# Reading a nanobody interface with a Barstar family protein

A glycine sits in the middle of a helical patch on the target, a Barstar family protein from Alcaligenaceae. Having no side chain, it leaves an opening among neighbours that include leucines, alanines, a glutamine and a glutamate. The binder is a nanobody, a single antibody domain with three variable loops, CDR1 to CDR3.

Target sequence: MSQAPTLQALLQGGGLIEATEAQHEGIFALAAAADITAIRVECDRARSRSAVLRAIVKAVDFPEFFGNDLDALYDCLCDTVLDQKTGLYLWFEKLHTGDPALEKDAAAILSVCNDVSDFASTKDRYFGYTVIHAGKHPDPDPGVSPTPYSGANTDED

Starting nanobody: QWQLVESGGGLVQAGGSLRLSCTASGFPFSIELMGWYRQTAGNEREWVAFIFRDEITIYADSVKGRFTISRDNAKNTVYLQMNSLKPEDTAVYYCAALVSGETGFSWGQGTPVTVSS

Predicted structure:
Amino acid sequence: MSQAPTLQALLQGGGLIEATEAQHEGIFALAAAADITAIRVECDRARSRSAVLRAIVKAVDFPEFFGNDLDALYDCLCDTVLDQKTGLYLWFEKLHTGDPALEKDAAAILSVCNDVSDFASTKDRYFGYTVIHAGKHPDPDPGVSPTPYSGANTDED
Amino acid sequence: QWQLVESGGGLVQAGGSLRLSCTASGFPFSIELMGWYRQTAGNEREWVAFIFRDEITIYADSVKGRFTISRDNAKNTVYLQMNSLKPEDTAVYYCAALVSGETGFSWGQGTPVTVSS
């Protein structure tokens, strides 16, 4: 018997939910009906870890959080999950996991999401997420800074 | 104007079976998701089963293994085969459909199902 366990996880357990772009509307409608807060995170223009984190912060609208690292992301997402009636679902739109410049950082961010899902289950809350993957970024847009420079770090990557 | 039309409800003994159907009549557009909710008196509607256009299915734990959802895309019809029925399955069953481009479900009128012990 063939199953689609990732879709059932949305409504019964959470974690990584494999889905296609075509299923977006249905999944969001099902989440809403289950009283799960579903949020779309626009990742297509994010070229760095900081940009992905900022996209998450903007989409979730963390009211008192102002972090730039993965531990801060974990803490913020866990707090957000606990604030929901049932839980939280994140749809990562066009996260460029196929871009060598972002690949490792994207994987680390998604690892945090798995940890949040484990935390949520211990508190009888839901956390689930879907990633719509994208490949290598095209050339940077004119006039958009690649990453804000904020320190004495001159490490080249 | 299109509408969802349910049929197949009724009274059945515990352990019995019913087959619900729901058709989107007068609707030429694609329907992304079709399924069933149910509601008992004094409670919110709870989801039962859904099927996407590509026929991927999801089931609530309380019905998994006993209920089977299917769809006929050519007829815009969804079916719910309900086997091994229990008194706790007693509810009004509502057809729900998500039209492409919409943000919420369209609902049928409901069809009562009573499972007697």
């Amino acid at each position: 018997m063939s199953q689609a366990p990732t879709l059932q996880a949305l409504l019964q357990g959470g974690g990584l939910i494999e889905a296609t772009e075509a299923q977006h509307e249905g999944i969001f409608a099902l989440a809403a009906a289950a009283d799960i807060t579903a949020i779309r995170v626009e990742c297509d223009r994010a070229r760095s870890r900081s940009a992905v984190l900022r996209a998450i912060v903007k989409a979730v609208d963390f009211p008192e959080f102002f972090g730039n690292d993965l531990d801060a992301l974990y803490d913020c997402l866990c707090d957000t999950v606990l604030d929901q009636k049932t839980g939280l679902y994140l749809w990562f739109e066009k996260l460029h996991t196929g871009d060598p410049a972002l690949e490792k950082d994207a994987a680390a961010i998604l690892s945090v999401c798995n940890d949040v899902s484990d935390f949520a289950s211990t508190k009888d809350r839901y956390f689930g997420y879907t990633v719509i993957h994208a490949g290598k970024h095209p050339d940077p847009d004119p006039g958009v800074s690649p990453t804000p420079y904020s320190g004495a770090n001159t490490d080249e990557d | 104007q299109w509408q969802l039309v349910e049929s197949g409800g009724g009274l059945v003994q515990a352990g019995g079976s019913l087959r619900l159907s729901c058709t989107a009549s007068g609707f030429p557009f694609s329907i992304e998701l079709m399924g069933w909710y149910r509601q008992t008196a004094g409670n919110e509607r709870e989801w039962v089963a859904f099927i996407f256009r590509d026929e991927i299915t999801i089931y609530a734990d309380s019905v998994k293994g006993r209920f089977t959802i299917s769809r006929d895309n050519a007829k815009n019809t969804v079916y719910l085969q309900m086997n091994s029925l229990k008194p706790e399955d007693t509810a009004v069953y509502y057809c729900a459909a998500l039209v492409s481009g919409e943000t919420g479900f369209s609902w049928g009128q409901g069809t009562p199902v009573t499972v007697s012990s």

Residues are numbered sequentially along each chain, without an antibody numbering scheme. All structures and outcomes here are computed predictions, untested by experiment.

Each variant is made from, and compared with, the best design so far, called the current lead. At first this is the starting nanobody, which has no reliable placement on the target.

## Variant 1: S100G

Glycine replaces the binder's Ser100, a CDR3 residue whose contacts are unknown in the starting design. How does S100G look for binding?

Prediction: Unremarkable, with binding about unchanged. The variant cannot be placed reliably either. The serine hydroxyl seems to add little in this background, and the starting design remains the current lead.

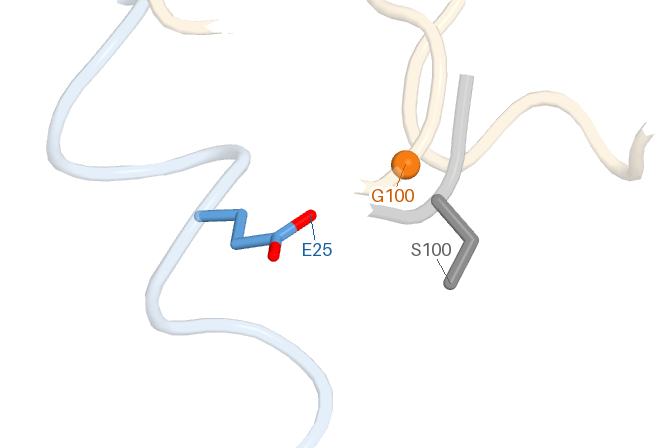
S100G beside target Glu25, with the old side chain in gray, the new residue in orange and the target in blue. Dashes in these pictures mark polar contacts in a single prediction; the description keeps to bonds found in a majority of the models.

## Variant 2: S100R

The same serine becomes a long, positively charged arginine. Does S100R strengthen the binder's hold on the target?

Prediction: No, binding gets weaker. There are no dependable contacts to inspect. Since glycine is tolerated, added bulk or charge is a likelier cause than the missing hydroxyl. Ser100 stays.

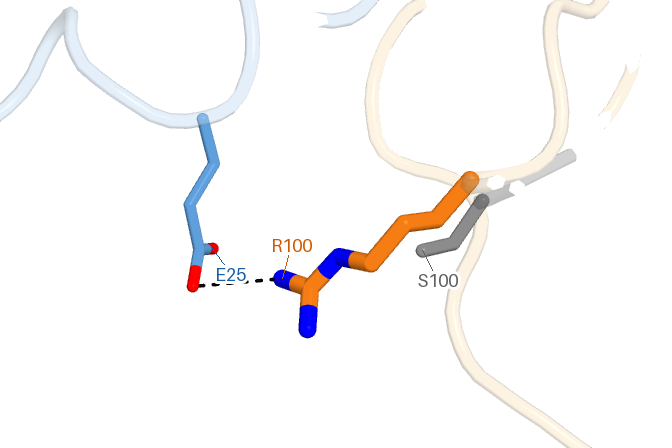
An overlay of S100R, with target Glu25.

## Variant 3: L98R

Arginine replaces the binder's Leu98 in CDR3, which has no established partner. Is L98R at least as good as the current lead?

Prediction: No, it falls short, and leucine is kept. The binding geometry remains uncertain, but a charged group may be costly where a hydrophobic side chain could be shielded from water.

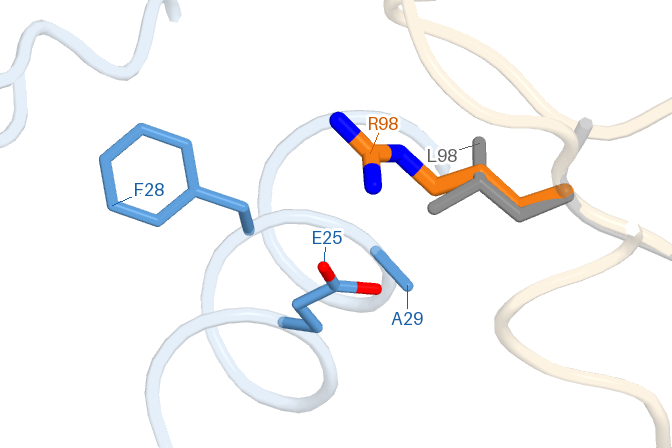
An overlay of L98R, with target Glu25, Phe28 and Ala29.

## Variant 4: F105W

The binder's Phe105, another CDR3 residue without assigned contacts, becomes tryptophan. What happens to affinity with F105W?

Prediction: Affinity falls, so Phe105 stays. No trustworthy complex emerges. Both residues are aromatic, which suggests that tryptophan's larger double ring or its polar NH is the difficulty.

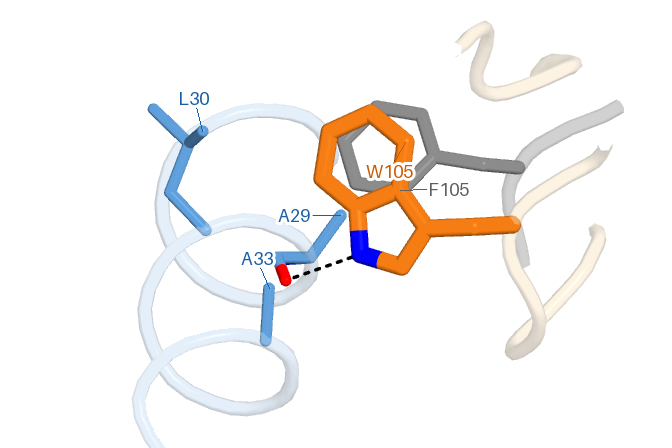
F105W with target Ala29, Leu30 and Ala33.

## Variant 5: L33F

In the binder's CDR1, Leu33, whose partners are undetermined, becomes phenylalanine. Gain, loss or no change from L33F?

Prediction: Loss. The nanobody's position is still unresolved. The side chain remains hydrophobic, so a flat, larger ring may simply fit less well than branched leucine, which is retained.

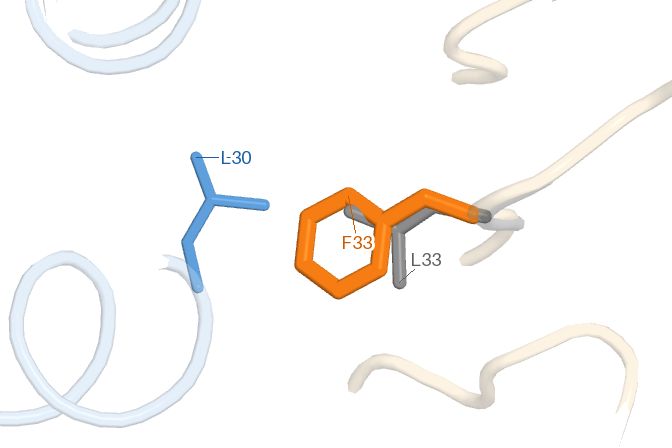
An overlay of L33F, with target Leu30.

## Variant 6: I58L

The binder's Ile58 in CDR2, with no known contacts, changes to its isomer leucine. How does I58L look for binding?

Prediction: Poor; binding deteriorates, and Ile58 stays. No reliable interface shows why. The substitution keeps the volume but moves the branch point away from the backbone, so shape probably matters here.

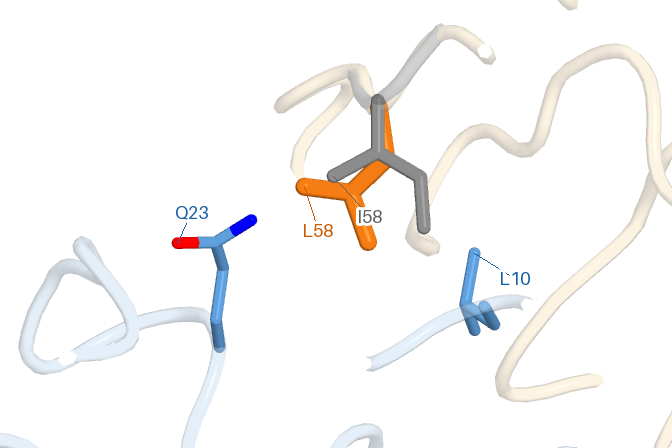
An overlay of I58L, with target Leu10 and Gln23.

## Variant 7: F105D

Back in CDR3, the binder's Phe105 gives way to a small, negatively charged aspartate. Does F105D tighten the hold on the target?

Prediction: No, binding weakens, again without a credible placement. With tryptophan also unfavorable, this position appears to prefer a nonpolar side chain of about phenylalanine's size. The current lead is unchanged.

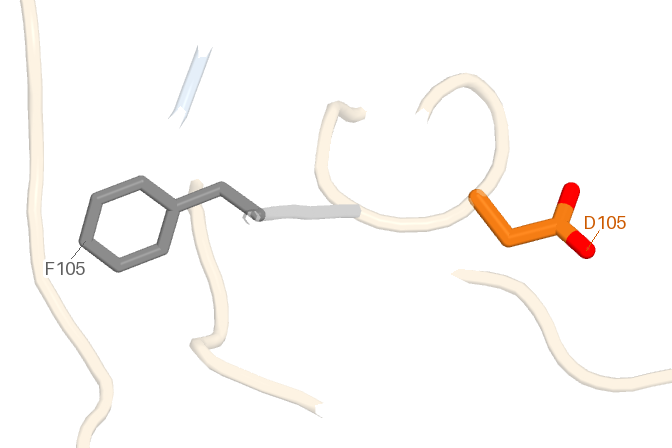
An overlay of F105D, with no target residue near enough to draw.

## Variant 8: F50W

Tryptophan replaces the binder's Phe50 in CDR2, whose contacts are likewise undefined. Does F50W match or beat the current lead?

Prediction: No, it falls short, and Phe50 is kept. The complex is too uncertain to interpret, though the wider ring system may lack room.

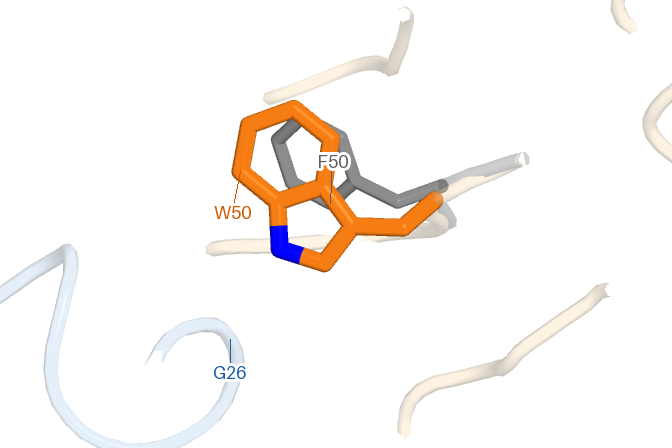
An overlay of F50W, with target Gly26.

## Variant 9: E32R

The binder's Glu32 in CDR1, with no identified partner, becomes arginine, reversing its charge. What does E32R do to affinity?

Prediction: Affinity falls, and Glu32 stays. No dependable contacts explain this. The target is acidic overall, so net charge alone appears to be a poor guide at this position.

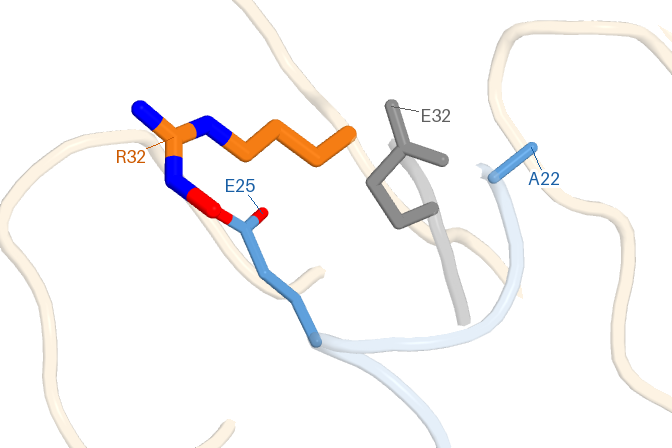
E32R with target Ala22 and Glu25.

## Variant 10: P28T

Threonine replaces the binder's Pro28 in CDR1, for which no contacts can be assigned. Gain, loss or no change from P28T?

Prediction: Gain. This variant becomes the current lead. The nanobody now has a credible position on the target, although Thr28 makes no consistent contact with it. Proline restricts the backbone and lacks an amide hydrogen, so threonine may help indirectly by letting CDR1 take a more suitable shape.

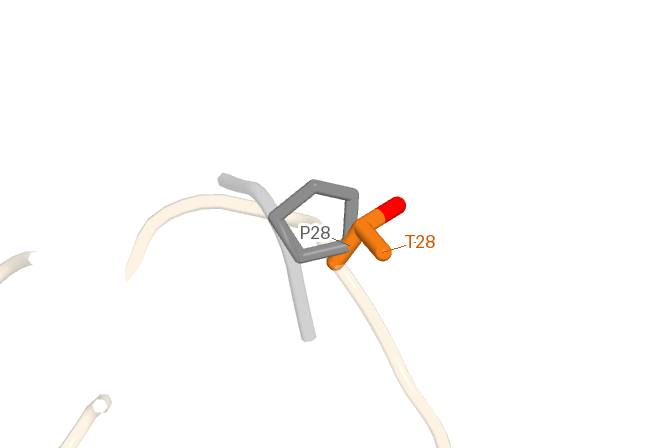
P28T, with no target residue near enough to draw.

## Variant 11: F52I

In the current lead, Phe52 of CDR2 rests against target Leu7, Gln23, Gly26 and Ile27. Here it becomes isoleucine. How does F52I look for binding?

Prediction: Very poor; binding deteriorates sharply, and the reliable placement is lost. A flat ring can lie close to a helix where glycine leaves space, and shorter, branched isoleucine probably cannot fill the opening at target Gly26. Phe52 stays.

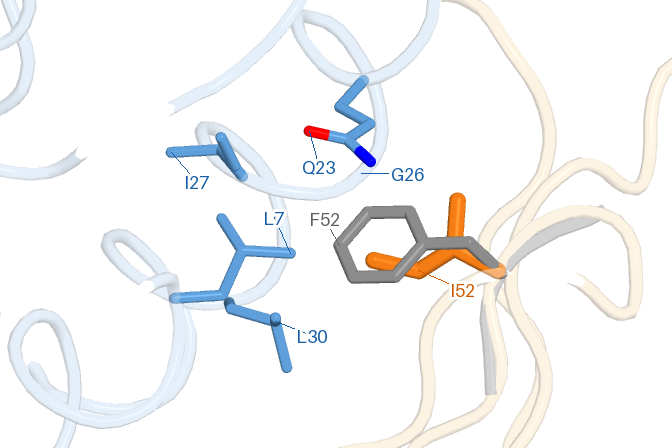
An overlay of F52I, with target Leu7, Gln23, Gly26, Ile27 and Leu30.

## Variant 12: V99E

The binder's Val99 in CDR3 has no persistent contact with the target and becomes glutamate. Does V99E strengthen binding?

Prediction: Yes, it does, and V99E joins P28T in the current lead. Glu99 makes no persistent contact either, but its neighbour Ser100 gains a hydrogen bond to target Glu25. Replacing valine with a more flexible, water-loving residue may shift the loop enough to bring the serine into position.

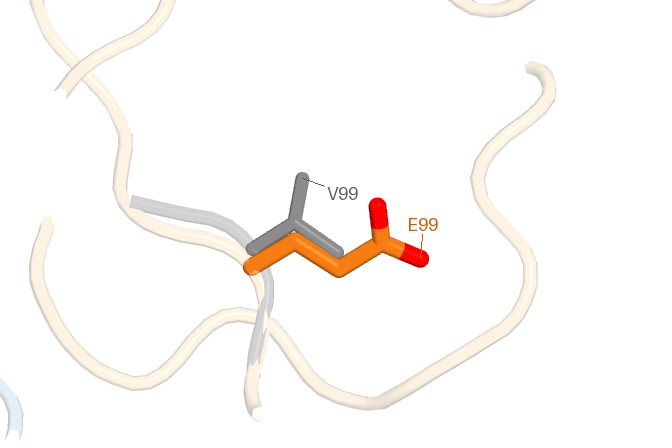
V99E, with no target residue close enough to show.

## Variant 13: I58Y

The binder's Ile58 now lies against target Leu7 and Gln8, and tyrosine takes its place. Is I58Y at least the equal of the current lead?

Prediction: No, it falls far short and has no dependable binding geometry. The long aromatic side chain may crowd the target helix. Together with the leucine result, this suggests a need for isoleucine's particular shape. Ile58 is retained.

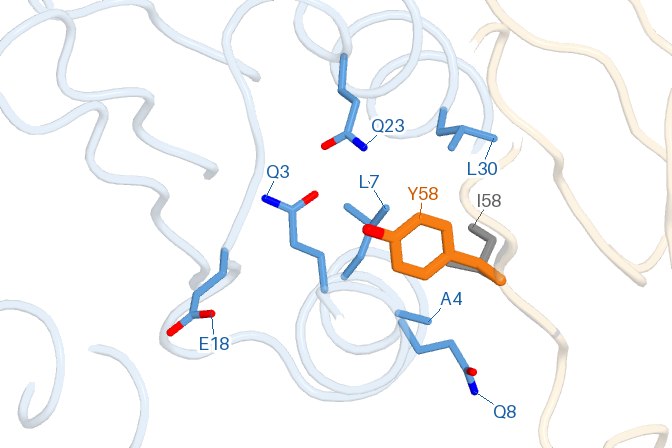
An overlay of I58Y, with target residues including Leu7, Gln8, Gln23 and Leu30.

## Variant 14: F52V

Valine replaces the binder's Phe52, the ring that meets target Leu7, Gln23, Gly26 and Ile27. What happens to affinity with F52V?

Prediction: Affinity falls steeply, and the nanobody's position becomes uncertain. Valine is smaller still than isoleucine, and both results suggest that hydrophobicity cannot make up for the ring's reach and flat face. Phe52 stays.

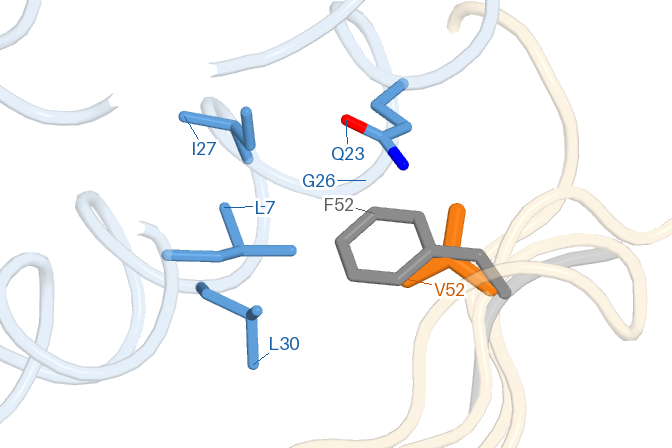
An overlay of F52V, with target Leu7, Gln23, Gly26, Ile27 and Leu30.

## Variant 15: F50Y

The binder's Phe50 sits against target Leu30, and tyrosine adds a hydroxyl to the tip of its ring. Gain, loss or no change from F50Y?

Prediction: A large loss, leaving no reliable complex. The hydroxyl may clash or be buried without a hydrogen-bond partner. Tryptophan also adds size and a polar group, so both results fit a snug, nonpolar space. Phe50 is kept.

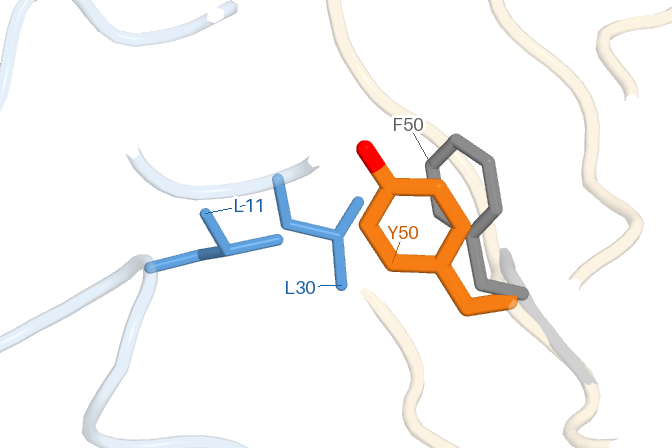
An overlay of F50Y, with target Leu11 and Leu30.

## Variant 16: E102R

The binder's Glu102 in CDR3, which has no regular partner on the target, becomes arginine. How does E102R look for binding?

Prediction: Promising; binding improves, and the substitution is carried forward. Arg102 has no regular partner either, so direct contacts do not explain the gain. The charge reversal may ease long-range repulsion from the acidic target.

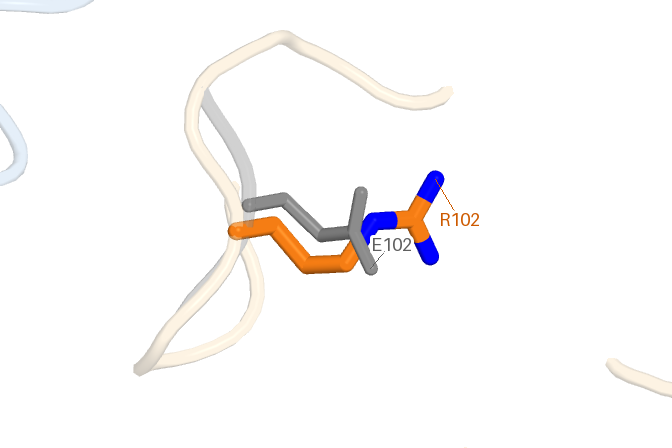
E102R, with no target residue close enough to show.

## P28T/V99E/E102R and what the target wants

The best design overall is P28T/V99E/E102R, predicted to bind far better than the start. Its interface is modelled with moderate confidence.

Final nanobody: QWQLVESGGGLVQAGGSLRLSCTASGFTFSIELMGWYRQTAGNEREWVAFIFRDEITIYADSVKGRFTISRDNAKNTVYLQMNSLKPEDTAVYYCAALESGRTGFSWGQGTPVTVSS

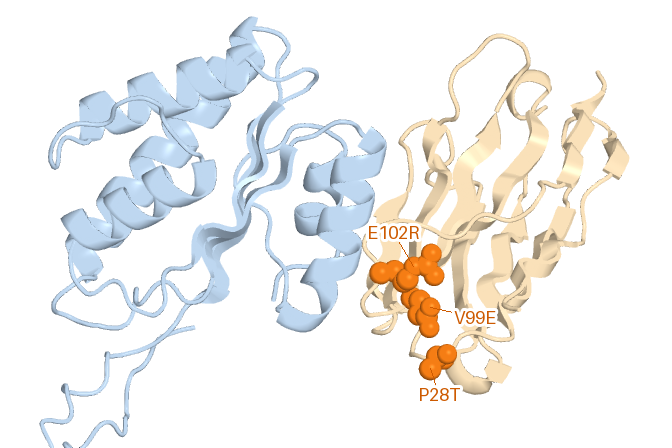
The whole complex, with the target in pale blue, the binder in pale orange and the P28T/V99E/E102R side chains as orange spheres.

The predictions favor a closely fitted hydrophobic face against the target's helices. On the binder, Phe52 covers target Gly26 and its neighbours, Phe50 meets target Leu30, and Leu33 touches both Gly26 and Leu30. Binder Phe105 lies on target Ala29, Leu30 and Ala33, and binder Leu98 on target Glu25 and Ala29. Along the other helix, binder Ile58 meets target Leu7 and Gln8, while framework Trp47 meets target Leu11.

Hydrogen bonds surround this face. Binder Asp54 pairs with target Gln23, and binder Asp61 with target Gln12. Binder Tyr59 makes a backbone hydrogen bond with target Gln8, and Gly101 makes one with target Glu25, which also bonds to Ser100. Binder Glu32 sits near the like charge of Glu25, yet arginine there is unfavorable in the starting background.

The predictions therefore favor keeping phenylalanine at binder positions 50, 52 and 105, leucine at 33 and 98, isoleucine at 58 and a small residue at 100. They disfavor every tested change of size, branching or polarity in the hydrophobic face. The predicted gains come from Thr28, Glu99 and Arg102, which make no lasting contact with the target and probably act through loop shape or charge.